The target is a TetR/AcrR family transcriptional regulator from Streptomyces, possibly a single domain of the full protein. The site was a mostly helical surface with an adjoining loop, and the binder was a 122-residue nanobody.

Target sequence: MLDAAAALLGEQGYEAATLKAIGERAGIPTASMYHYFADRHQVDAELLKQHLSELDTLIGAALDHPSAQTLPEAVDVMIDLHLDYFRRHPSCTELWFAGRHETLDELVRAFDEAQAERLWRHLVERGFIPAGTPLLPLLLAFEVGSRLFDIAFRRSPAGDDATIAEARRLVTAYLETYVSEGPGRRG

Starting nanobody: QVQLVESGGGSVQAGGSLRLSCAASGSDFFILEMGWYRQAPGKQRELVAAIFRSGRAKYADFVKGRFTISRDNAKNTVYLQMNSLKPEDTAVYYCKAAVILRDKNPETADYWGQGTQVTVSS

Computed backbone of the complex, before any changes:
């Protein structure tokens, strides 16, 4: 059932993935679909939750690896993981950016806030920003990044490369104002 | 899982140039960082240059602008352009990739190539 919804979303876009169309694709009568889901919004939410869980796991794996040794490198990893995920999962991209209902917006917002706190904690633990740095800059960075990704995917199904490059520049420049000063740093 | 294949090594006179390539292949992985390390006889393996997926690069101090690392994300390939080569650059050059394996339980792993010999004669 959710595999059929993901396929329709990726192949035909958000508006095409009705409960009827999902049922037809899955070989499930429409009446039986309503036994499992009150409406398509409930299917959308369950599918998005699966995508969020997968992305959360990928982010965790990436942050555990020591390859990123500076704040800009950590930002690059976060942006590239999200970008790769959206490019590989058009159903997620459709739900995240084209979906227009409150439940999806609440799920995305809660996810972004959790990942902002996770990244903030990681940057503090690694000593890239001072321990006293408030969470708000990270929350704002994710808000800005989310808006620029929305623009990028509205400009191009694969996400406009120029817009992503500016998101990387803007987020990195903002967060670098909080970077810890060391003995050799003068700038 | 993931295989790294280096190419482009060989012998060259001091002052010459070589271009190394490393292609990553396999299934279900995401590259965090790729780079080049070298090991001369009797010495420890040392970083030469590394590059993130974003294009952000870092270089060892001994490179001093002589080498340039670049990447082609579509091909999962990294390149090392080596100019103004010196006899002390003689070593086996190894490609390294830090990746996320994207199976049911994603985890990170480091992979190494087999190495390619670079010999710079005086």

All structures and changes in binding described here came from computation, not experiment. Residues are numbered sequentially along each chain, not by an antibody scheme, and mutations always refer to the nanobody.

At the start, CDR1 lay against the target's His65, Val77 and Leu81, CDR2 faced the acidic Glu73, Asp76 and Asp80, and CDR3 reached across Leu58, His65 and Arg88. This was the first working design.

## Candidate 1: R102L and D110G

After R102L and D110G, the predicted affinity for the target was lower. In CDR3, Arg102 had formed a salt bridge with the target's Asp84, and Asp110 a hydrogen bond with its His65. Neither replacement side chain can make such bonds, which may explain the loss, although the variant could not be placed reliably on the target.

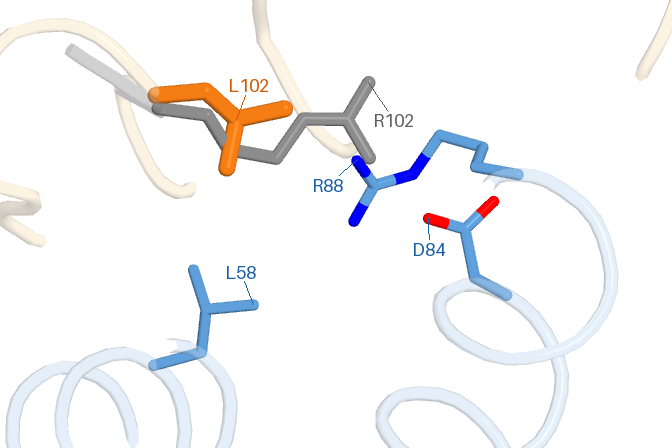
R102L beside the target's Leu58, Asp84 and Arg88, with the old side chain gray, the new one orange and target residues blue. Throughout, dashed lines are the polar contacts of just the one model drawn; some don't hold up in repeat predictions, and the text doesn't count them.

## Candidate 2: L32Y and F52L

The L32Y and F52L variant performed far worse than the working design in the predictions. Leu32 in CDR1 had rested on the target's His65 and Val77, while Phe52 in CDR2 covered Ser67, Ala68, Glu73 and Val77. Enlarging one side chain and shrinking the other plausibly spoiled the fit, but no dependable binding arrangement emerged to confirm this.

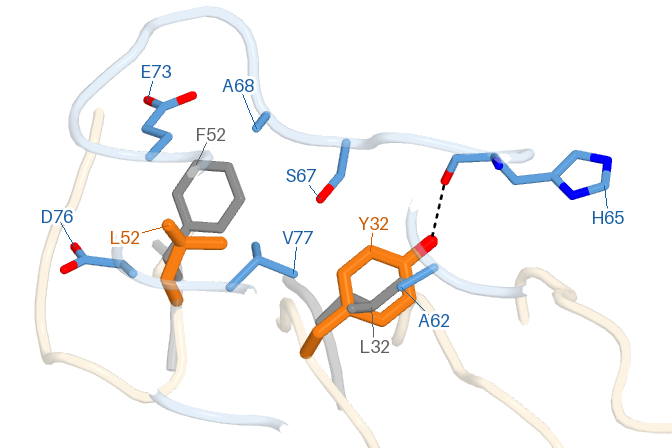
F52L and L32Y near the target's His65, Ser67, Ala68, Glu73 and Val77.

## Candidate 3: F52L and R56M

F52L with R56M yielded a much looser predicted binder. Arg56 in CDR2 had lain against the target's Pro72 and paired with Asp76. Methionine offers a long chain but no charge, so the variant gave up a salt bridge as well as an aromatic ring. Its position on the target was again uncertain.

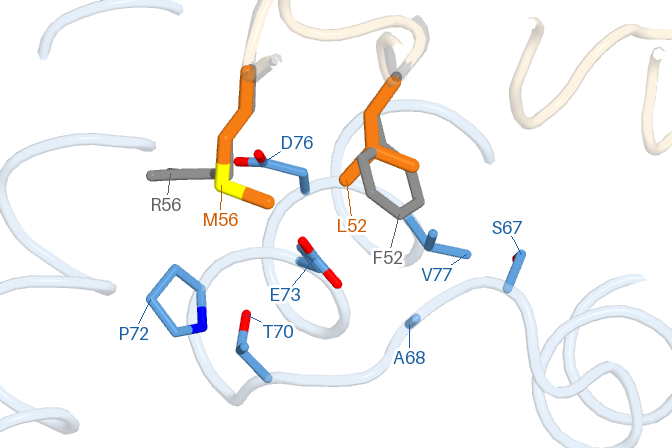
F52L and R56M, overlaid on the earlier design's pose, near the target's Pro72, Glu73, Asp76 and Val77.

## Candidate 4: D28E and R102Y

According to the model, D28E with R102Y likely enhanced binding. Arg102 had reached the target's Asp84 at the price of lying near the like-charged Arg88. Tyr102 kept the contacts with Leu58 and Arg88 and hydrogen-bonded to both Asp84 and Arg88, presumably relieving the repulsion. Position 28 made no lasting contact before or after, though its contribution was not tested separately. Both mutations entered the working design.

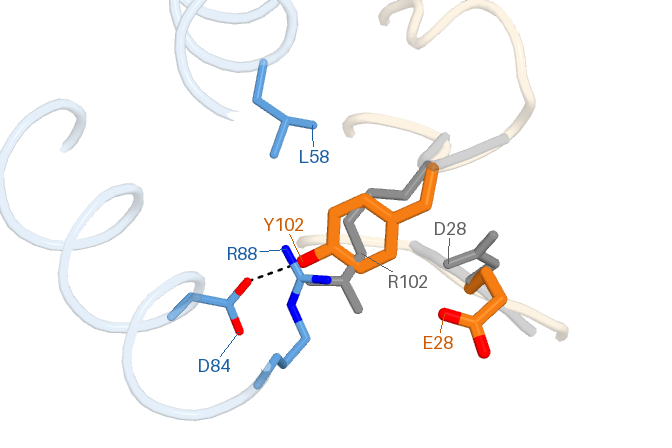
R102Y and D28E, shown with the target's Leu58, Asp84 and Arg88.

## Candidate 5: R53S and A98V

With R53S and A98V, the computed affinity rose. Arg53 in CDR2 had leaned on the target's Asp80 without forming a salt bridge, whereas the short serine hydrogen-bonded to it. Val98 in CDR3 touched the target's His65, as alanine had.

Elsewhere, the nanobody's Phe29 gained a backbone hydrogen bond to Arg88, and Thr108 bonded to the backbone of the target's Ala61. Tyr102 lost its bond to Arg88, and Leu32 and Glu33 lost contacts with the target's loop. The gain may reflect this broader resettling, and both mutations were kept.

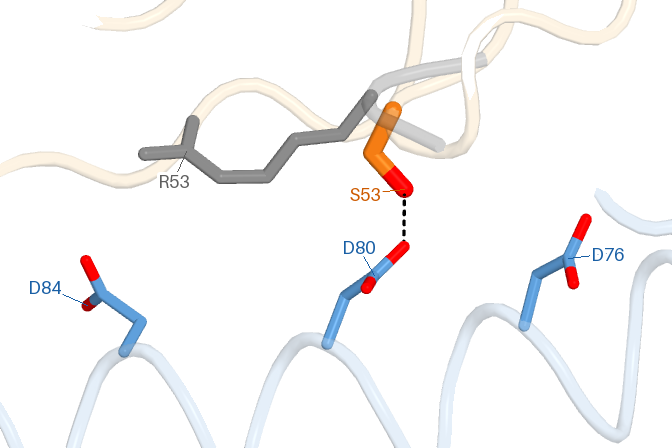
R53S among the target's Asp76, Asp80 and Asp84.

## Candidate 6: F52Y and D110S

The variant carrying F52Y and D110S was predicted to fare far worse than the working design. Tyr52 gained a hydrogen bond to the target's Glu73 but left Ala68. Ser110 lost the bond to His65, and the nanobody's Ile100 came off the target's Leu81. The new hydrogen bond apparently could not make up for these losses.

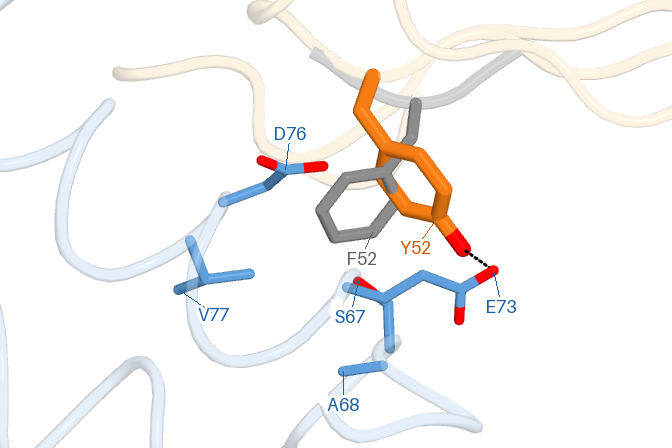
F52Y near the target's Ser67, Ala68, Glu73 and Val77.

## Candidate 7: F52L and R56K

Applied together, F52L and R56K gave a looser binder in the model. Leu52 still met the target's Glu73, exchanging Ala68 for Ser67. Lys56 only grazed Glu73, abandoning Pro72 and the Asp76 salt bridge, and the nanobody's Ser54 also lost its bond to Asp76. Positive charge alone thus seemed insufficient at position 56, where arginine's longer reach and broad guanidinium group may matter.

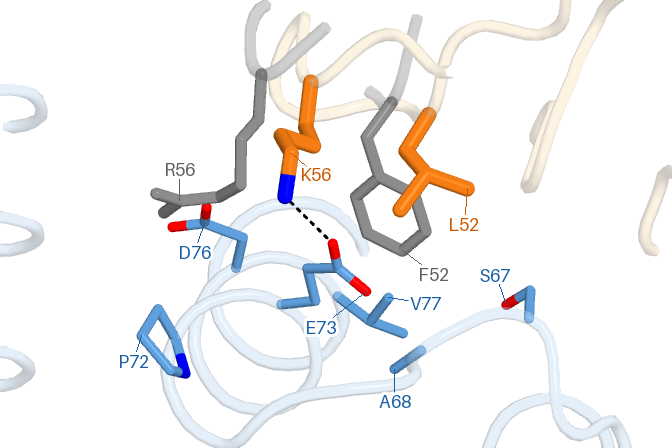
F52L and R56K near the target's Ser67, Pro72, Glu73 and Asp76.

## Candidate 8: F30L and T108V

The model indicated that F30L with T108V likely strengthened binding. Leu30 in CDR1 retained phenylalanine's contacts with the target's Asp80, Leu81 and Asp84. Val108 in CDR3 stayed on His65 but gave up threonine's hydrogen bond to Ala61.

The nanobody's Lys58 gained a salt bridge with the target's Glu73, and Ile100 reached the target's Leu58, while Ser53 and Ser54 shed some contacts with Asp80 and Asp76. The benefit may have come from these indirect shifts. Both mutations were carried forward.

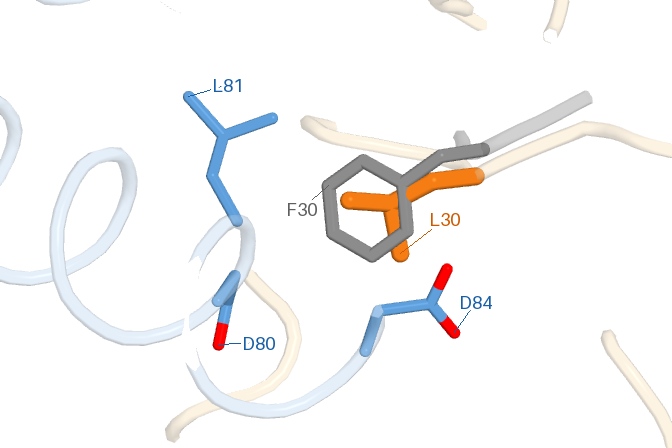
F30L against the target's Asp80, Leu81 and Asp84.

## Candidate 9: E33P and Y102L

Following E33P and Y102L, the predicted affinity was much lower. Pro33 in CDR1 sat more closely on the target's Ser67. Leu102 still lay on Leu58 and Arg88 but could not hydrogen-bond to Asp84, and the nanobody's Leu30 and Ile100 lost contact with Asp80 and Leu81, respectively. The missing hydroxyl, a proline-constrained backbone or both could have been responsible.

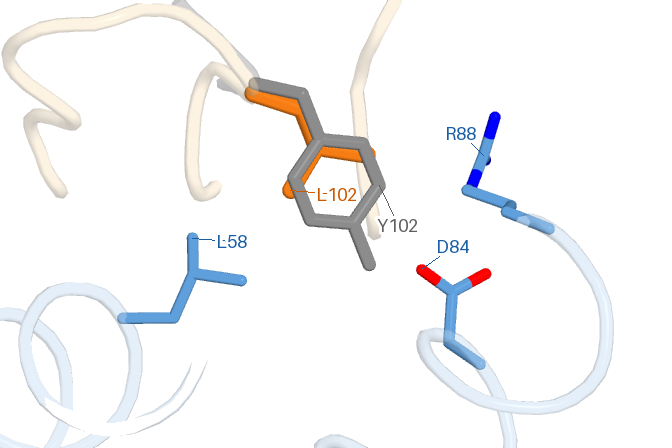
Y102L beside the target's Leu58, Asp84 and Arg88.

## Candidate 10: L30V and Y102R

In the predictions, the L30V and Y102R variant fell far short of the working design. The shorter Val30 touched only the target's Asp84, losing Asp80 and Leu81. Arg102 brought back the like charge beside Arg88 without recovering its original salt bridge or its contact with Leu58. Poorer packing and repulsion probably both contributed.

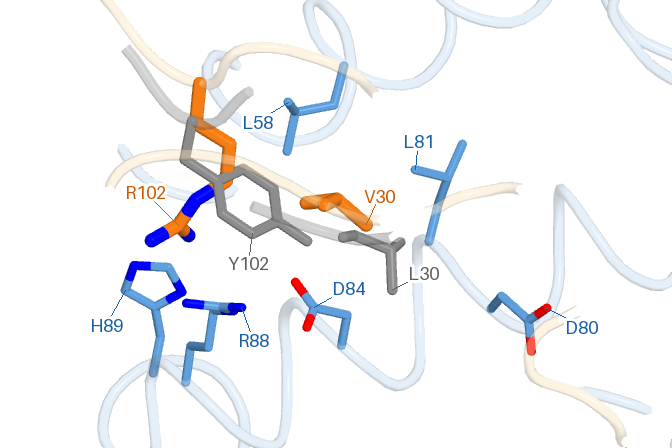
Y102R and L30V near the target's Leu58, Asp80, Leu81, Asp84 and Arg88.

## Candidate 11: S54V and R56N

S54V combined with R56N produced a far looser modelled binder. Ser54 in CDR2 had hydrogen-bonded to the target's Asp76 and touched Arg168, while valine held neither. Asn56 bonded to Asp76 but lacked arginine's charge and its contact with Pro72. The nanobody's Glu33 also came close to the like-charged Glu73. A weakened hold on Asp76 was a likely cause.

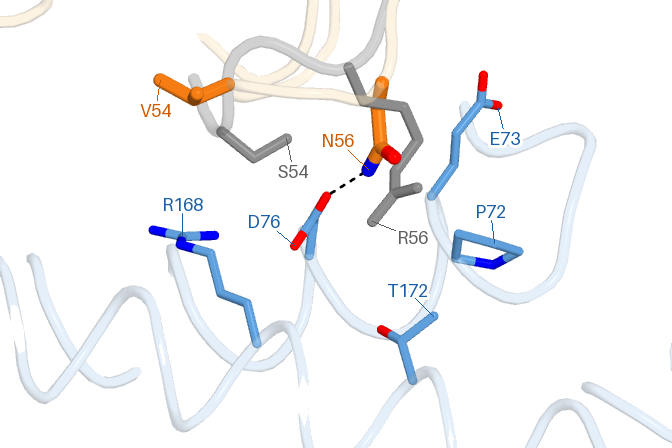
R56N and S54V near the target's Pro72, Asp76 and Arg168.

## Candidate 12: F29W and S54N

Going by the model, F29W with S54N likely diminished binding greatly. Trp29 in CDR1 preserved the backbone bond to the target's Arg88. Asn54 kept a hydrogen bond to Asp76 but left Arg168, and CDR3 even gained contacts. These changes did not readily explain so large a drop.

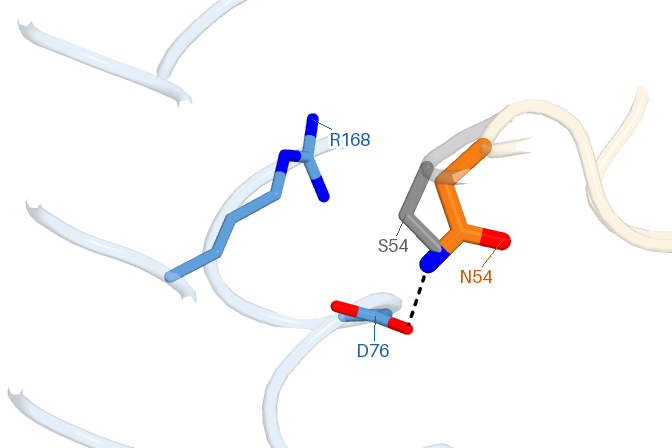
S54N with the target's Asp76 and Arg168.

## Candidate 13: S54A and E107D

Once S54A and E107D were introduced, the computed affinity dropped sharply. Ala54 stayed against the target's Arg168 but had no hydroxyl for Asp76. In CDR3, Asp107 lost only a marginal contact with the target's Ala61. Together with the valine and asparagine variants, this suggested that position 54 needed to be both small and polar, though it was never mutated alone.

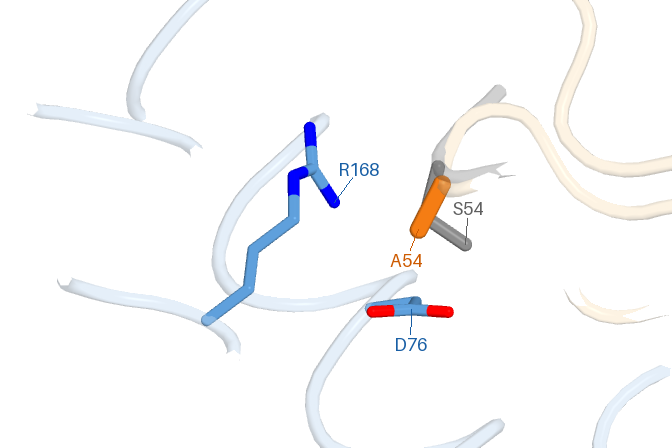
S54A with the target's Asp76 and Arg168.

## Candidate 14: S53D and Y102L

The S53D and Y102L variant did far worse than the working design in the model. Its placement was unreliable, so the explanation rests on the old contacts. Aspartate put a negative charge where Ser53 had bonded to the target's Asp80, and leucine again removed the hydroxyl that had engaged Asp84.

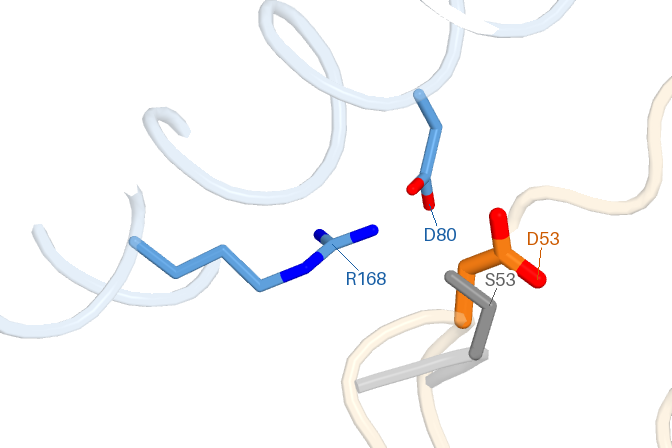
S53D, overlaid on the earlier design's pose, with the target's Asp80 and Arg168.

## Candidate 15: R56D and V108I

R56D together with V108I was predicted to yield a much looser binder. Asp56 replaced the salt bridge to the target's Asp76 with a like-charge encounter and lost Pro72, while the nanobody's Ser54 slipped off Arg168. Ile108 kept the target's His65 and added Ala62, making the charge reversal the likelier cause.

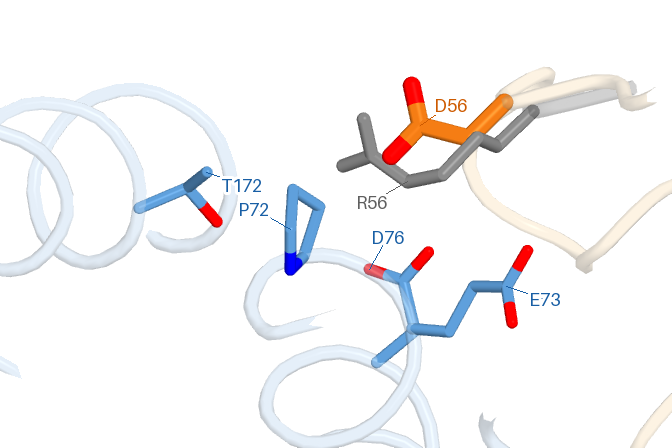
R56D near the target's Pro72, Glu73 and Asp76.

## The final design and what the target wants

Candidate 8 was the best overall, combining D28E, F30L, R53S, A98V, R102Y and T108V. It was predicted to bind far better than the starting nanobody, with a confidently modelled interface.

Final nanobody: QVQLVESGGGSVQAGGSLRLSCAASGSEFLILEMGWYRQAPGKQRELVAAIFSSGRAKYADFVKGRFTISRDNAKNTVYLQMNSLKPEDTAVYYCKAVVILYDKNPEVADYWGQGTQVTVSS

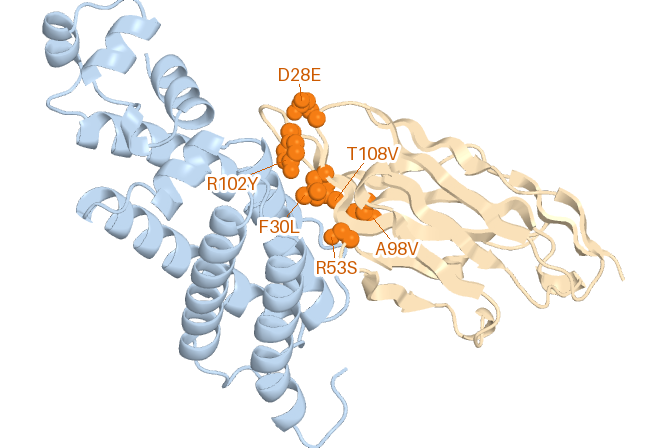
The whole final complex, with the target pale blue, the nanobody pale orange and side chains that differ from the start as orange spheres.

Because mutations came in pairs, the preferences at individual positions remain inferences. Along the target's acidic stretch, the predictions favored hydrogen-bond donors and positive charges from CDR2: Ser53 for Asp80, Ser54 and Arg56 for Asp76, and Lys58 for Glu73. At the neighbouring Asp84 and Arg88, they favored a neutral, polar aromatic, Tyr102, supported by a backbone bond from the nanobody's Phe29.

Nonpolar side chains carried the rest of the modelled interface. The nanobody's Leu30 and Ile100 covered the target's Leu81, Ile100 and Pro106 its Leu58, Phe52 its Val77 and Glu73, and Val98 and Val108 its Ser67 and His65.

The predictions argued against acidic residues facing the target's Asp76 or Asp80, and against a positive charge beside its Arg88. On the nanobody, they also disfavored shortening Leu30 to valine and every tested replacement of Phe52, Ser54 or Arg56, even the conservative ones.